# Mutations in an antibody Fv against Vibrio atlanticus ApaG

The target was protein ApaG from Vibrio atlanticus: MDISTPCIKCQVHSKYIEEQSEPSKNRYVFAYIITIKNLSKTTVQLMSRSWLITDSNGKQLTIEGDGVVGQQPVIEANDEYTYTSGTVIETPVGVMQGHYVMTDHKGIDFITEVDPFRLAIPNILN

Starting Fv, numbered sequentially along each chain: VH: QVQLVQSGAEVKKPGASVKVSCKAFGYTFTDHELHWVRQAPGQGLEWVGWISPYSGGTNYAQKFQGRVTMTRDTSISTAYMELSRLRSDDTAVYYCARLKLFDHDEDIWGQGTMVTVSS VL: DIQMTQSPSSVSASVGDRVTIACRASESITNLLNWYQQRPGKAPQLLIYAASNLESGVPSRFSGSGSGTDFTLTINSLQPEDFATYYCQQNSGGTATFGGGTKLEIK

Structure prediction before any mutation:
């Protein structure tokens, strides 16, 4: 019985990019590497993404759009897709969260949530 | 639609100052850095600097330190670039732009403002 | 400021040719390099961002490669509308400097 949506797992690694940042001007650049794993028995396709980025002053940036890095990848069963993107925030710490809209093999849309993850410069202790 | 609209052409004498404006439409002005880029006739693109409309923070190319001032008025979504002590080699088209860094950014250029410096 | 050196400064080519343009940064910029096309009298238009990603609406005959300090723009099967000036532009170190440009002229 099934199965209402395909099983997708997202792994995220974020990294502070010191050489692209300028803390004296409140410019903190972070890269994030996302691996999207299709643990389902059928093909899926990533259609769009939606991000909310919140800095430690409470400023919020919403990012929405088709695809990722100019692509709407088709991810075969038991395969994965990895991409790198990034963002600039005005504080040394922030949080990013959101989701992808994907389609299953029948062309039906579904949501894949991405757990909130931290954007932080090194040596921030909580 | 996202758009940057610049002030009109200017003719100036050497030693004067010019202030070019850039008004943003269709997006939250304070969310994105604005860059200024110039191009002298028949020459390449030359980066002048950027401003954060949120904080007012700026970064200028070394060549323009001490002669350029970038400001903004967030109440009217407008950025400004002022260049002082003008000389003939400052004759150029001056663009404001959002420059794309990551896939979710948008690359947006104003129409350009011709500044002519002649005696 | 990071210096961007672009070569050649001009190239003459025919429709259907393959053209390669090089750009070198004075220090590593990772993959944070854009390529622009500029036609006379127009603002620059983005072709490639982050070294190799094609901007939406840009034909697939354009491609970019490289990382660190050495980057390449390639145009496969040149078309009449591709005769323009091309610029690289770095997005590292809190600055956004441009290469000197490459003028692509019809032979």
């Amino acid at each position: 019985m099934d199965i209402s949506t395909p099983c997708i797992k997202c792994q995220v690694h974020s990294k502070y990019i010191e050489e692209q940042s300028e803390p004296s001007k409140n410019r903190y650049v972070f890269a994030y590497i996302i691996t999207i794993k299709n643990l389902s028995k059928t093909t899926v396709q990533l259609m769009s993404r939606s991000w909310l980025i919140t800095d430690s002053n409470g400023k919020q940036l919403t990012i929405e759009g088709d695809g990722v890095v100019g692509q709407q990848p088709v991810i075969e069963a038991n395969d994965e897709y990895t991409y790198t993107s990034g963002t600039v925030i005005e504080t040394p710490v922030g949080v990013m969260q959101g989701h992808y809209v994907m389609t299953d093999h029948k062309g039906i849309d579904f949501i894949t949530e991405v757990d909130p993850f931290r954007l932080a410069i090194p040596n921030i202790l909580n | 639609q996202v758009q940057l609209v610049q002030s009109g052409a200017e003719v100036k004498k050497p030693g004067a100052s010019v202030k070019v404006s850039c008004k943003a439409f269709g997006y939250t002005f304070t969310d994105h850095e604005l860059h200024w880029v110039r191009q002298a006739p028949g020459q390449g693109l030359e980066w002048v600097g950027w401003i954060s409309p949120y904080s007012g923070g700026t970064n200028y190319a070394q060549k323009f330190q001490g002669r350029v001032t970038m400001t903004r008025d967030t109440s009217i979504s407008t950025a400004y670039m002022e260049l002082s002590r003008l000389r003939s080699d400052d004759t150029a088209v001056y663009y404001c732009a959002r420059l794309k860094l990551f896939d979710h950014d948008e690359d947006i250029w104003g129409q350009g403002t011709m500044v002519t410096v002649s005696s | 400021d990071i210096q961007m050196t672009q070569s050649p400064s001009s190239v003459s080519a025919s429709v259907g040719d393959r053209v390669t343009i090089a750009c070198r940064a004075s220090e590593s910029i990772t993959n944070l390099l854009n390529w622009y096309q500029q036609r006379p009298g127009k603002a620059p238009q983005l072709l490639i961002y982050a070294a190799s990603n094609l901007e939406s609406g840009v034909p697939s005959r354009f491609s970019g490669s490289g990382s660190g300090t050495d980057f390449t723009l390639t145009i496969n099967s040149l078309q009449p509308e591709d005769f323009a000036t091309y610029y690289c532009q770095q997005n590292s170190g809190g600055t956004a400097t441009f290469g000197g440009g490459t003028k692509l002229e019809i032979k």

All structures and changes in binding described here were predicted, and none was measured.

## Step 1: heavy-chain D31Y

Heavy-chain D31Y, in CDR-H1, probably ranked worse than the starting design, which remained the template. Asp31 had rested against target Leu61, while tyrosine spread across Gln60, Leu61 and Thr62. CDR-H3 also gained contacts, so the interface offered no clear reason for the likely setback.

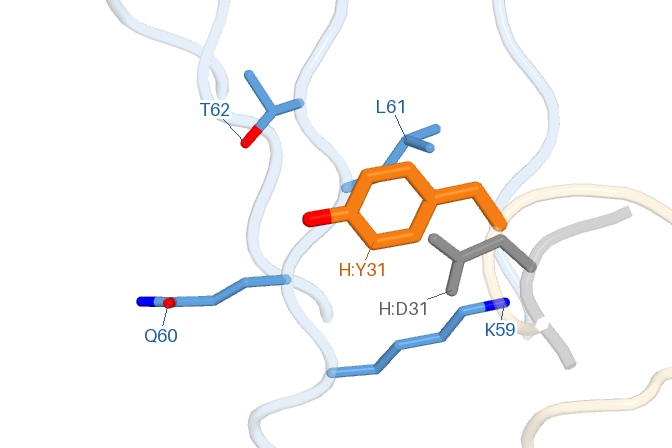
Heavy-chain D31Y, with the old side chain gray, the new one orange, and target Lys59, Gln60, Leu61 and Thr62 blue. Here and below, any dashes link polar atoms that lie close in one sampled model; a bond that most other predictions lack is treated as absent in the text.

## Step 2: light-chain S92R

Light-chain S92R, in CDR-L3, came out ahead in the prediction and became the template. Ser92 had only grazed target Glu19 and Gln20, whereas arginine lay against Glu19. A long, positive side chain plausibly suited this acidic residue, although no salt bridge was modelled.

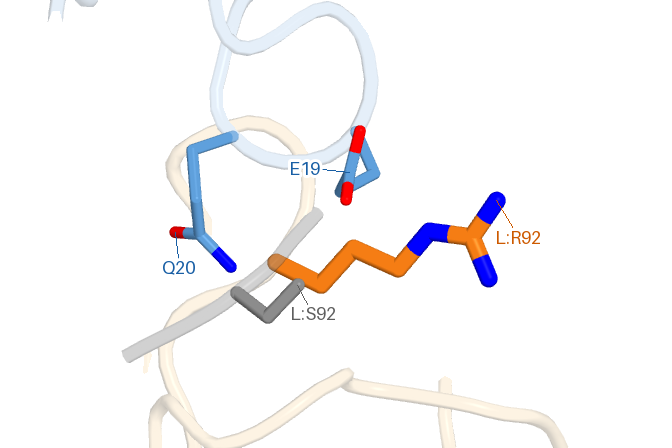
Light-chain S92R beside target Glu19 and Gln20.

## Step 3: light-chain T30H

Light-chain T30H, in CDR-L1, ranked about level with the template and was not kept. Histidine settled against target Glu19, which threonine had scarcely reached, but the closer contact brought no predicted benefit.

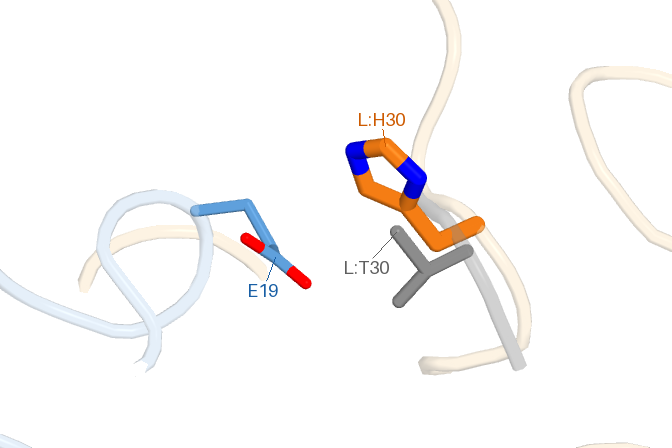
Light-chain T30H with target Glu19.

## Step 4: heavy-chain N59S

With heavy-chain N59S, in CDR-H2, the ranking hardly moved, and the template stood. Serine preserved asparagine's contact with target Lys25 and added a hydrogen bond to Glu22. Elsewhere, the light-chain backbone gained hydrogen bonds to target Gln20 and heavy-chain Leu101 met target Val29, while heavy-chain Trp50 parted from Lys25. The gains and the loss may have offset each other.

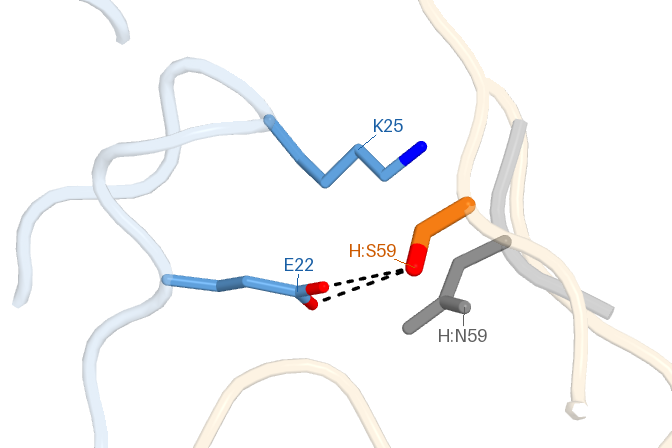
Heavy-chain N59S near target Glu22 and Lys25.

## Step 5: heavy-chain D31N

Heavy-chain D31N was roughly equivalent by the score and was not carried forward. Asparagine leaned on target Leu61 as aspartate had, suggesting that the charge mattered little in this template. Heavy-chain Asn59 gained a hydrogen bond to target Glu22, while heavy-chain Glu33 and Phe102 lost packing against target Arg27 and Ser85, respectively.

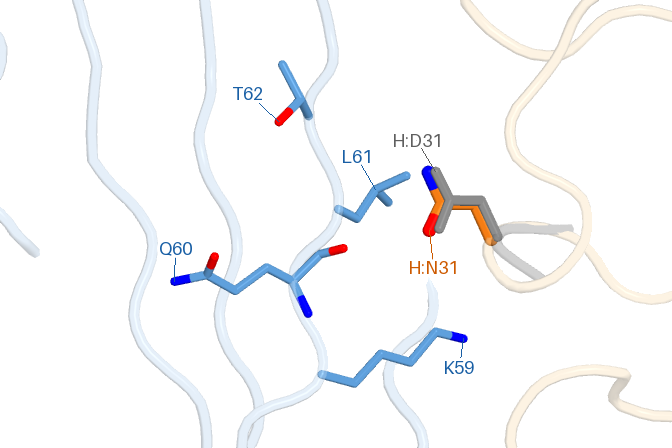
Heavy-chain D31N alongside target Lys59, Gln60, Leu61 and Thr62.

## Step 6: heavy-chain F102R

Heavy-chain F102R, in CDR-H3, ranked far worse and was discarded. The phenyl ring had covered target Val29, Ser85, Gly86 and Thr87, an uncharged patch of strand surface. With arginine, the Fv could not be placed reliably on the target. A flexible, charged side chain was probably a poor substitute for a flat ring lying over the space left by a glycine.

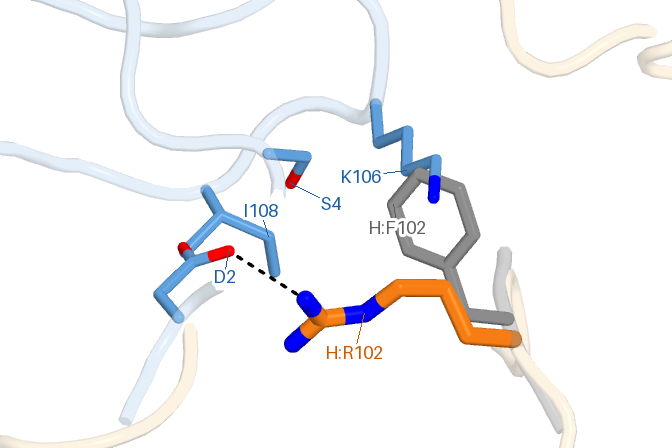
Heavy-chain F102R, with the old binder overlaid on the new pose, and target Asp2, Ser4, Lys106 and Ile108.

## Step 7: heavy-chain H104V

Heavy-chain H104V, also in CDR-H3, came out far behind, leaving the template unchanged. His104 had sat against target Ile63 and hydrogen-bonded to the backbone of Gly86. The mutant's binding geometry was too uncertain to interpret. Valine is shorter and has no side-chain hydrogen-bonding group, so lost reach, lost polarity or both could have been responsible.

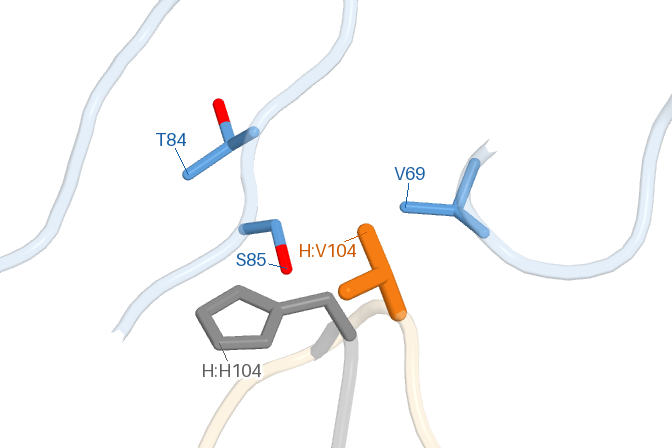
Heavy-chain H104V, with the old binder overlaid on the new pose, and target Val69, Thr84 and Ser85.

## Step 8: light-chain N91S

Light-chain N91S, in CDR-L3, was superior by the score and joined S92R in the template. Both asparagine and serine made only glancing contact with target Gln20, so the contacts did not explain the gain. The smaller side chain may have fitted the loop more easily.

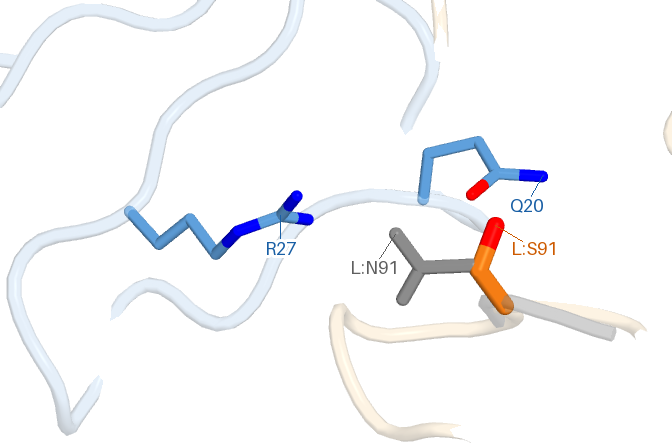
Light-chain N91S with target Gln20 and Arg27.

## Step 9: heavy-chain S52H

Heavy-chain S52H, in CDR-H2, ranked better and was added to the template. Serine's hydrogen bond to target Glu90 gave way to a histidine ring resting against the same residue. At target Lys59, a salt bridge from heavy-chain Asp31 replaced a hydrogen bond from the backbone of heavy-chain Thr30. Either the ring's broader surface or the new charge pair could have helped.

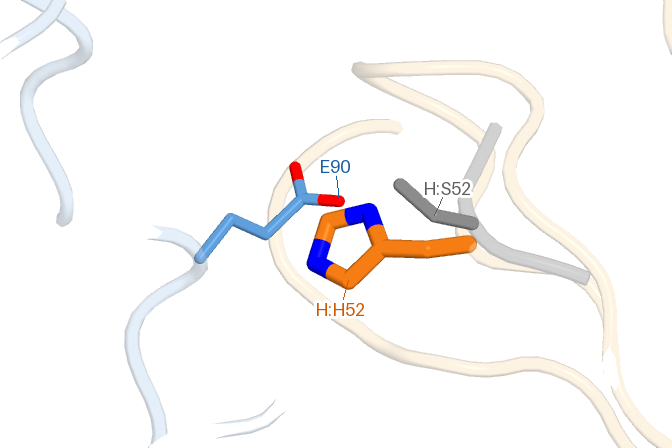
Heavy-chain S52H next to target Glu90.

## Step 10: heavy-chain F102T

Heavy-chain F102T was far inferior by the score and was dropped. In the template, Phe102 touched target Ile17 as well as Val29, Ser85, Gly86 and Thr87. Threonine yielded no trustworthy model of the complex. Since a small neutral residue and a long charged one both fared badly, the position appeared to need a large hydrophobic surface.

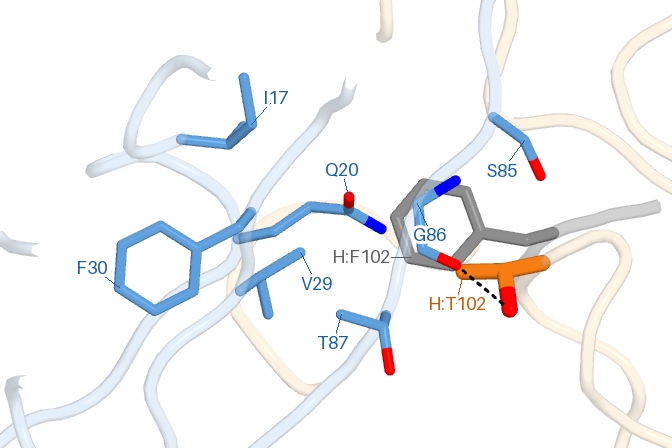
Heavy-chain F102T with target Ile17, Gln20, Val29, Phe30, Ser85, Gly86 and Thr87.

## Step 11: heavy-chain S55R

The prediction put heavy-chain S55R, in CDR-H2, behind the template, so serine stayed. Ser55 had hydrogen-bonded to target Glu90; arginine lay along that residue and bonded to its backbone instead. New contacts elsewhere, including a salt bridge from heavy-chain Asp103 to target Arg49, did not compensate. The short hydroxyl may have matched Glu90 geometrically better than arginine did, despite arginine's complementary charge.

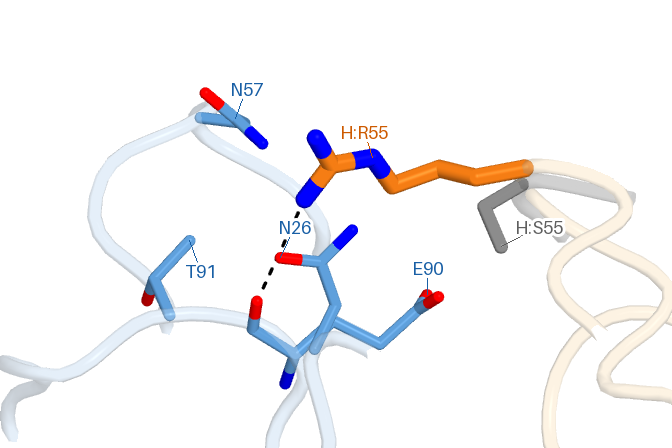
Heavy-chain S55R among target Asn26, Asn57, Glu90 and Thr91.

## Step 12: light-chain G93S

Light-chain G93S, in CDR-L3, ranked worse and was set aside. Gly93 had formed a backbone-to-backbone hydrogen bond with target Glu19, which serine merely brushed. Hydrogen bonds did appear from the backbones of light-chain Ser91 and Arg92 to target Gln20, and from heavy-chain Asn59 to target Glu22. Adding a side chain may have pushed the loop into a less favorable shape.

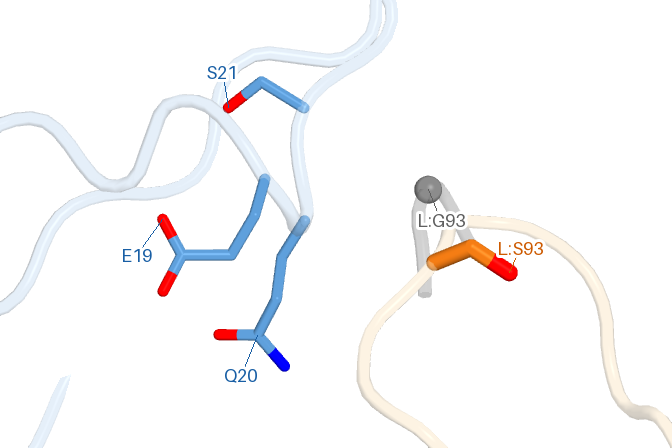
Light-chain G93S beside target Glu19, Gln20 and Ser21.

## Step 13: heavy-chain D103I

Heavy-chain D103I, in CDR-H3, fell far behind in the prediction and was not adopted. Asp103 had nestled against target Val69, hydrogen-bonding to its backbone and to Ser85. Isoleucine could make neither bond and only skimmed target Thr84. Heavy-chain Asp31, Trp50 and His52 also lost interactions with target Lys59, Lys25 and Glu90, respectively, while heavy-chain Tyr54 and His104 found new partners. This suggested that the Fv shifted once its polar anchor was gone.

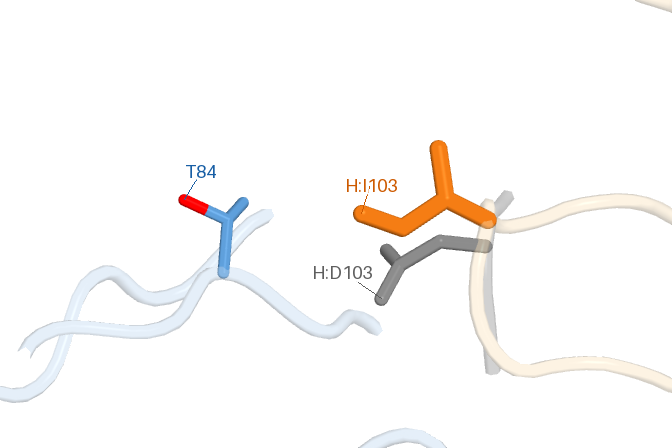
Heavy-chain D103I, with the old binder overlaid on the new pose, and target Thr84.

## Step 14: light-chain R92Y

Light-chain R92Y proved inferior by the score, and the template kept arginine. Arg92 by now made only marginal contact with target Glu19. Tyrosine pressed closer, and the salt bridge between heavy-chain Asp103 and target Arg49 appeared. However, light-chain Gly93 lost its backbone bond to Glu19, and heavy-chain Asn59 and Leu101 lost contact with target Lys25 and Gln20, respectively. These losses, or the missing positive charge, may have outweighed the gains.

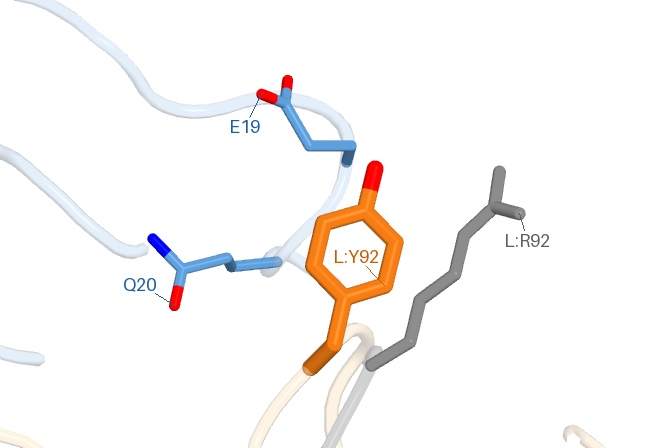
Light-chain R92Y near target Glu19 and Gln20.

## Step 15: light-chain R92S

The reversion light-chain R92S ranked worse and was not retained. Arginine's faint contact with target Glu19 was exchanged for serine against Gln20. Heavy-chain Leu101 again left Gln20, and heavy-chain Asp103 again paired with target Arg49. Arginine had now outranked both a small and a large neutral residue, consistent with an attraction to Glu19 that did not require tight packing.

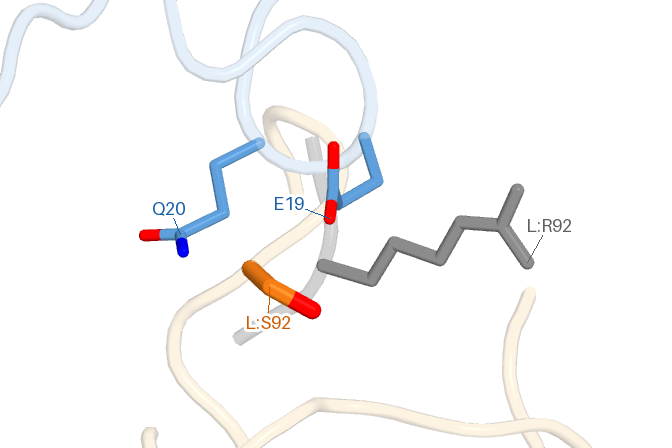
Light-chain R92S with target Glu19 and Gln20.

## Step 16: light-chain G93Y

Light-chain G93Y came out behind, and glycine remained in the template. Tyrosine kept the backbone hydrogen bond to target Glu19 and added packing there. Heavy-chain Asn59 gained a hydrogen bond to target Glu22, while heavy-chain Leu101 lost contact with target Gln20. A broken Glu19 bond therefore could not explain both mutations at this position; glycine's small size or backbone freedom was a likelier common factor.

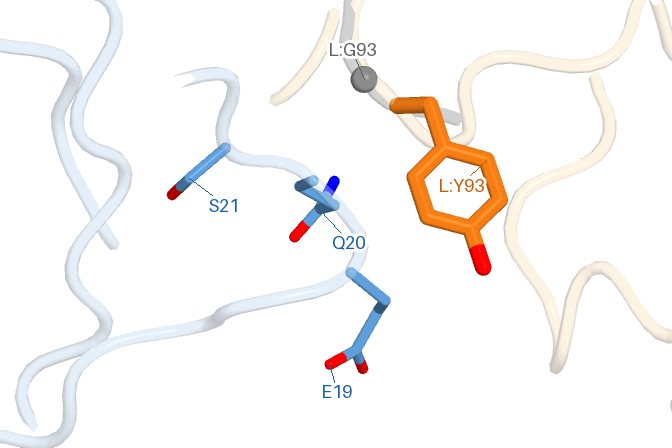
Light-chain G93Y alongside target Glu19, Gln20 and Ser21.

## Light-chain S92R and N91S with heavy-chain S52H

The best design was the template from step 9. It carried these three mutations, ranked far better than the start and had a confidently predicted interface.

Final sequence: VH: QVQLVQSGAEVKKPGASVKVSCKAFGYTFTDHELHWVRQAPGQGLEWVGWIHPYSGGTNYAQKFQGRVTMTRDTSISTAYMELSRLRSDDTAVYYCARLKLFDHDEDIWGQGTMVTVSS VL: DIQMTQSPSSVSASVGDRVTIACRASESITNLLNWYQQRPGKAPQLLIYAASNLESGVPSRFSGSGSGTDFTLTINSLQPEDFATYYCQQSRGGTATFGGGTKLEIK

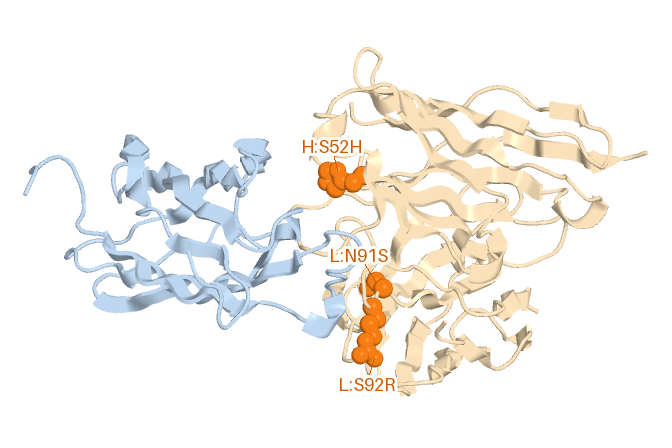
The whole final complex, with ApaG pale blue, the Fv pale orange and the side chains that differ from the start as orange spheres.

## What the predictions favored against ApaG

The predictions depended most on heavy-chain CDR-H3. They favored a large hydrophobic ring at Phe102 over target Ile17, Val29 and Ser85 to Thr87, a compact hydrogen-bond acceptor at Asp103 facing target Val69 and Ser85, and a polar ring at His104 reaching target Ile63 and Gly86.

Around target Glu90, they favored histidine at heavy-chain 52 and a small hydroxyl at heavy-chain 55. Near target Glu19 and Gln20, the preferred light-chain residues were a small Ser91, a positive Arg92 and Gly93. Heavy-chain Glu33 and Trp50 at target Arg27, heavy-chain Tyr54 at target Lys59, and light-chain Leu32 at target Glu19 and Gln20 also lined the modelled interface but were never varied. Light-chain T30H and heavy-chain N59S and D31N were tolerated, although D31N was tried before Asp31 formed its salt bridge.

The predictions argued most strongly against removing the rings or hydrogen-bonding groups at heavy-chain 102 to 104. They also disfavored a side chain at light-chain 93, neutral replacements at light-chain 92, arginine at heavy-chain 55 and probably tyrosine at heavy-chain 31. Extra contacts alone were a poor guide to better predicted binding.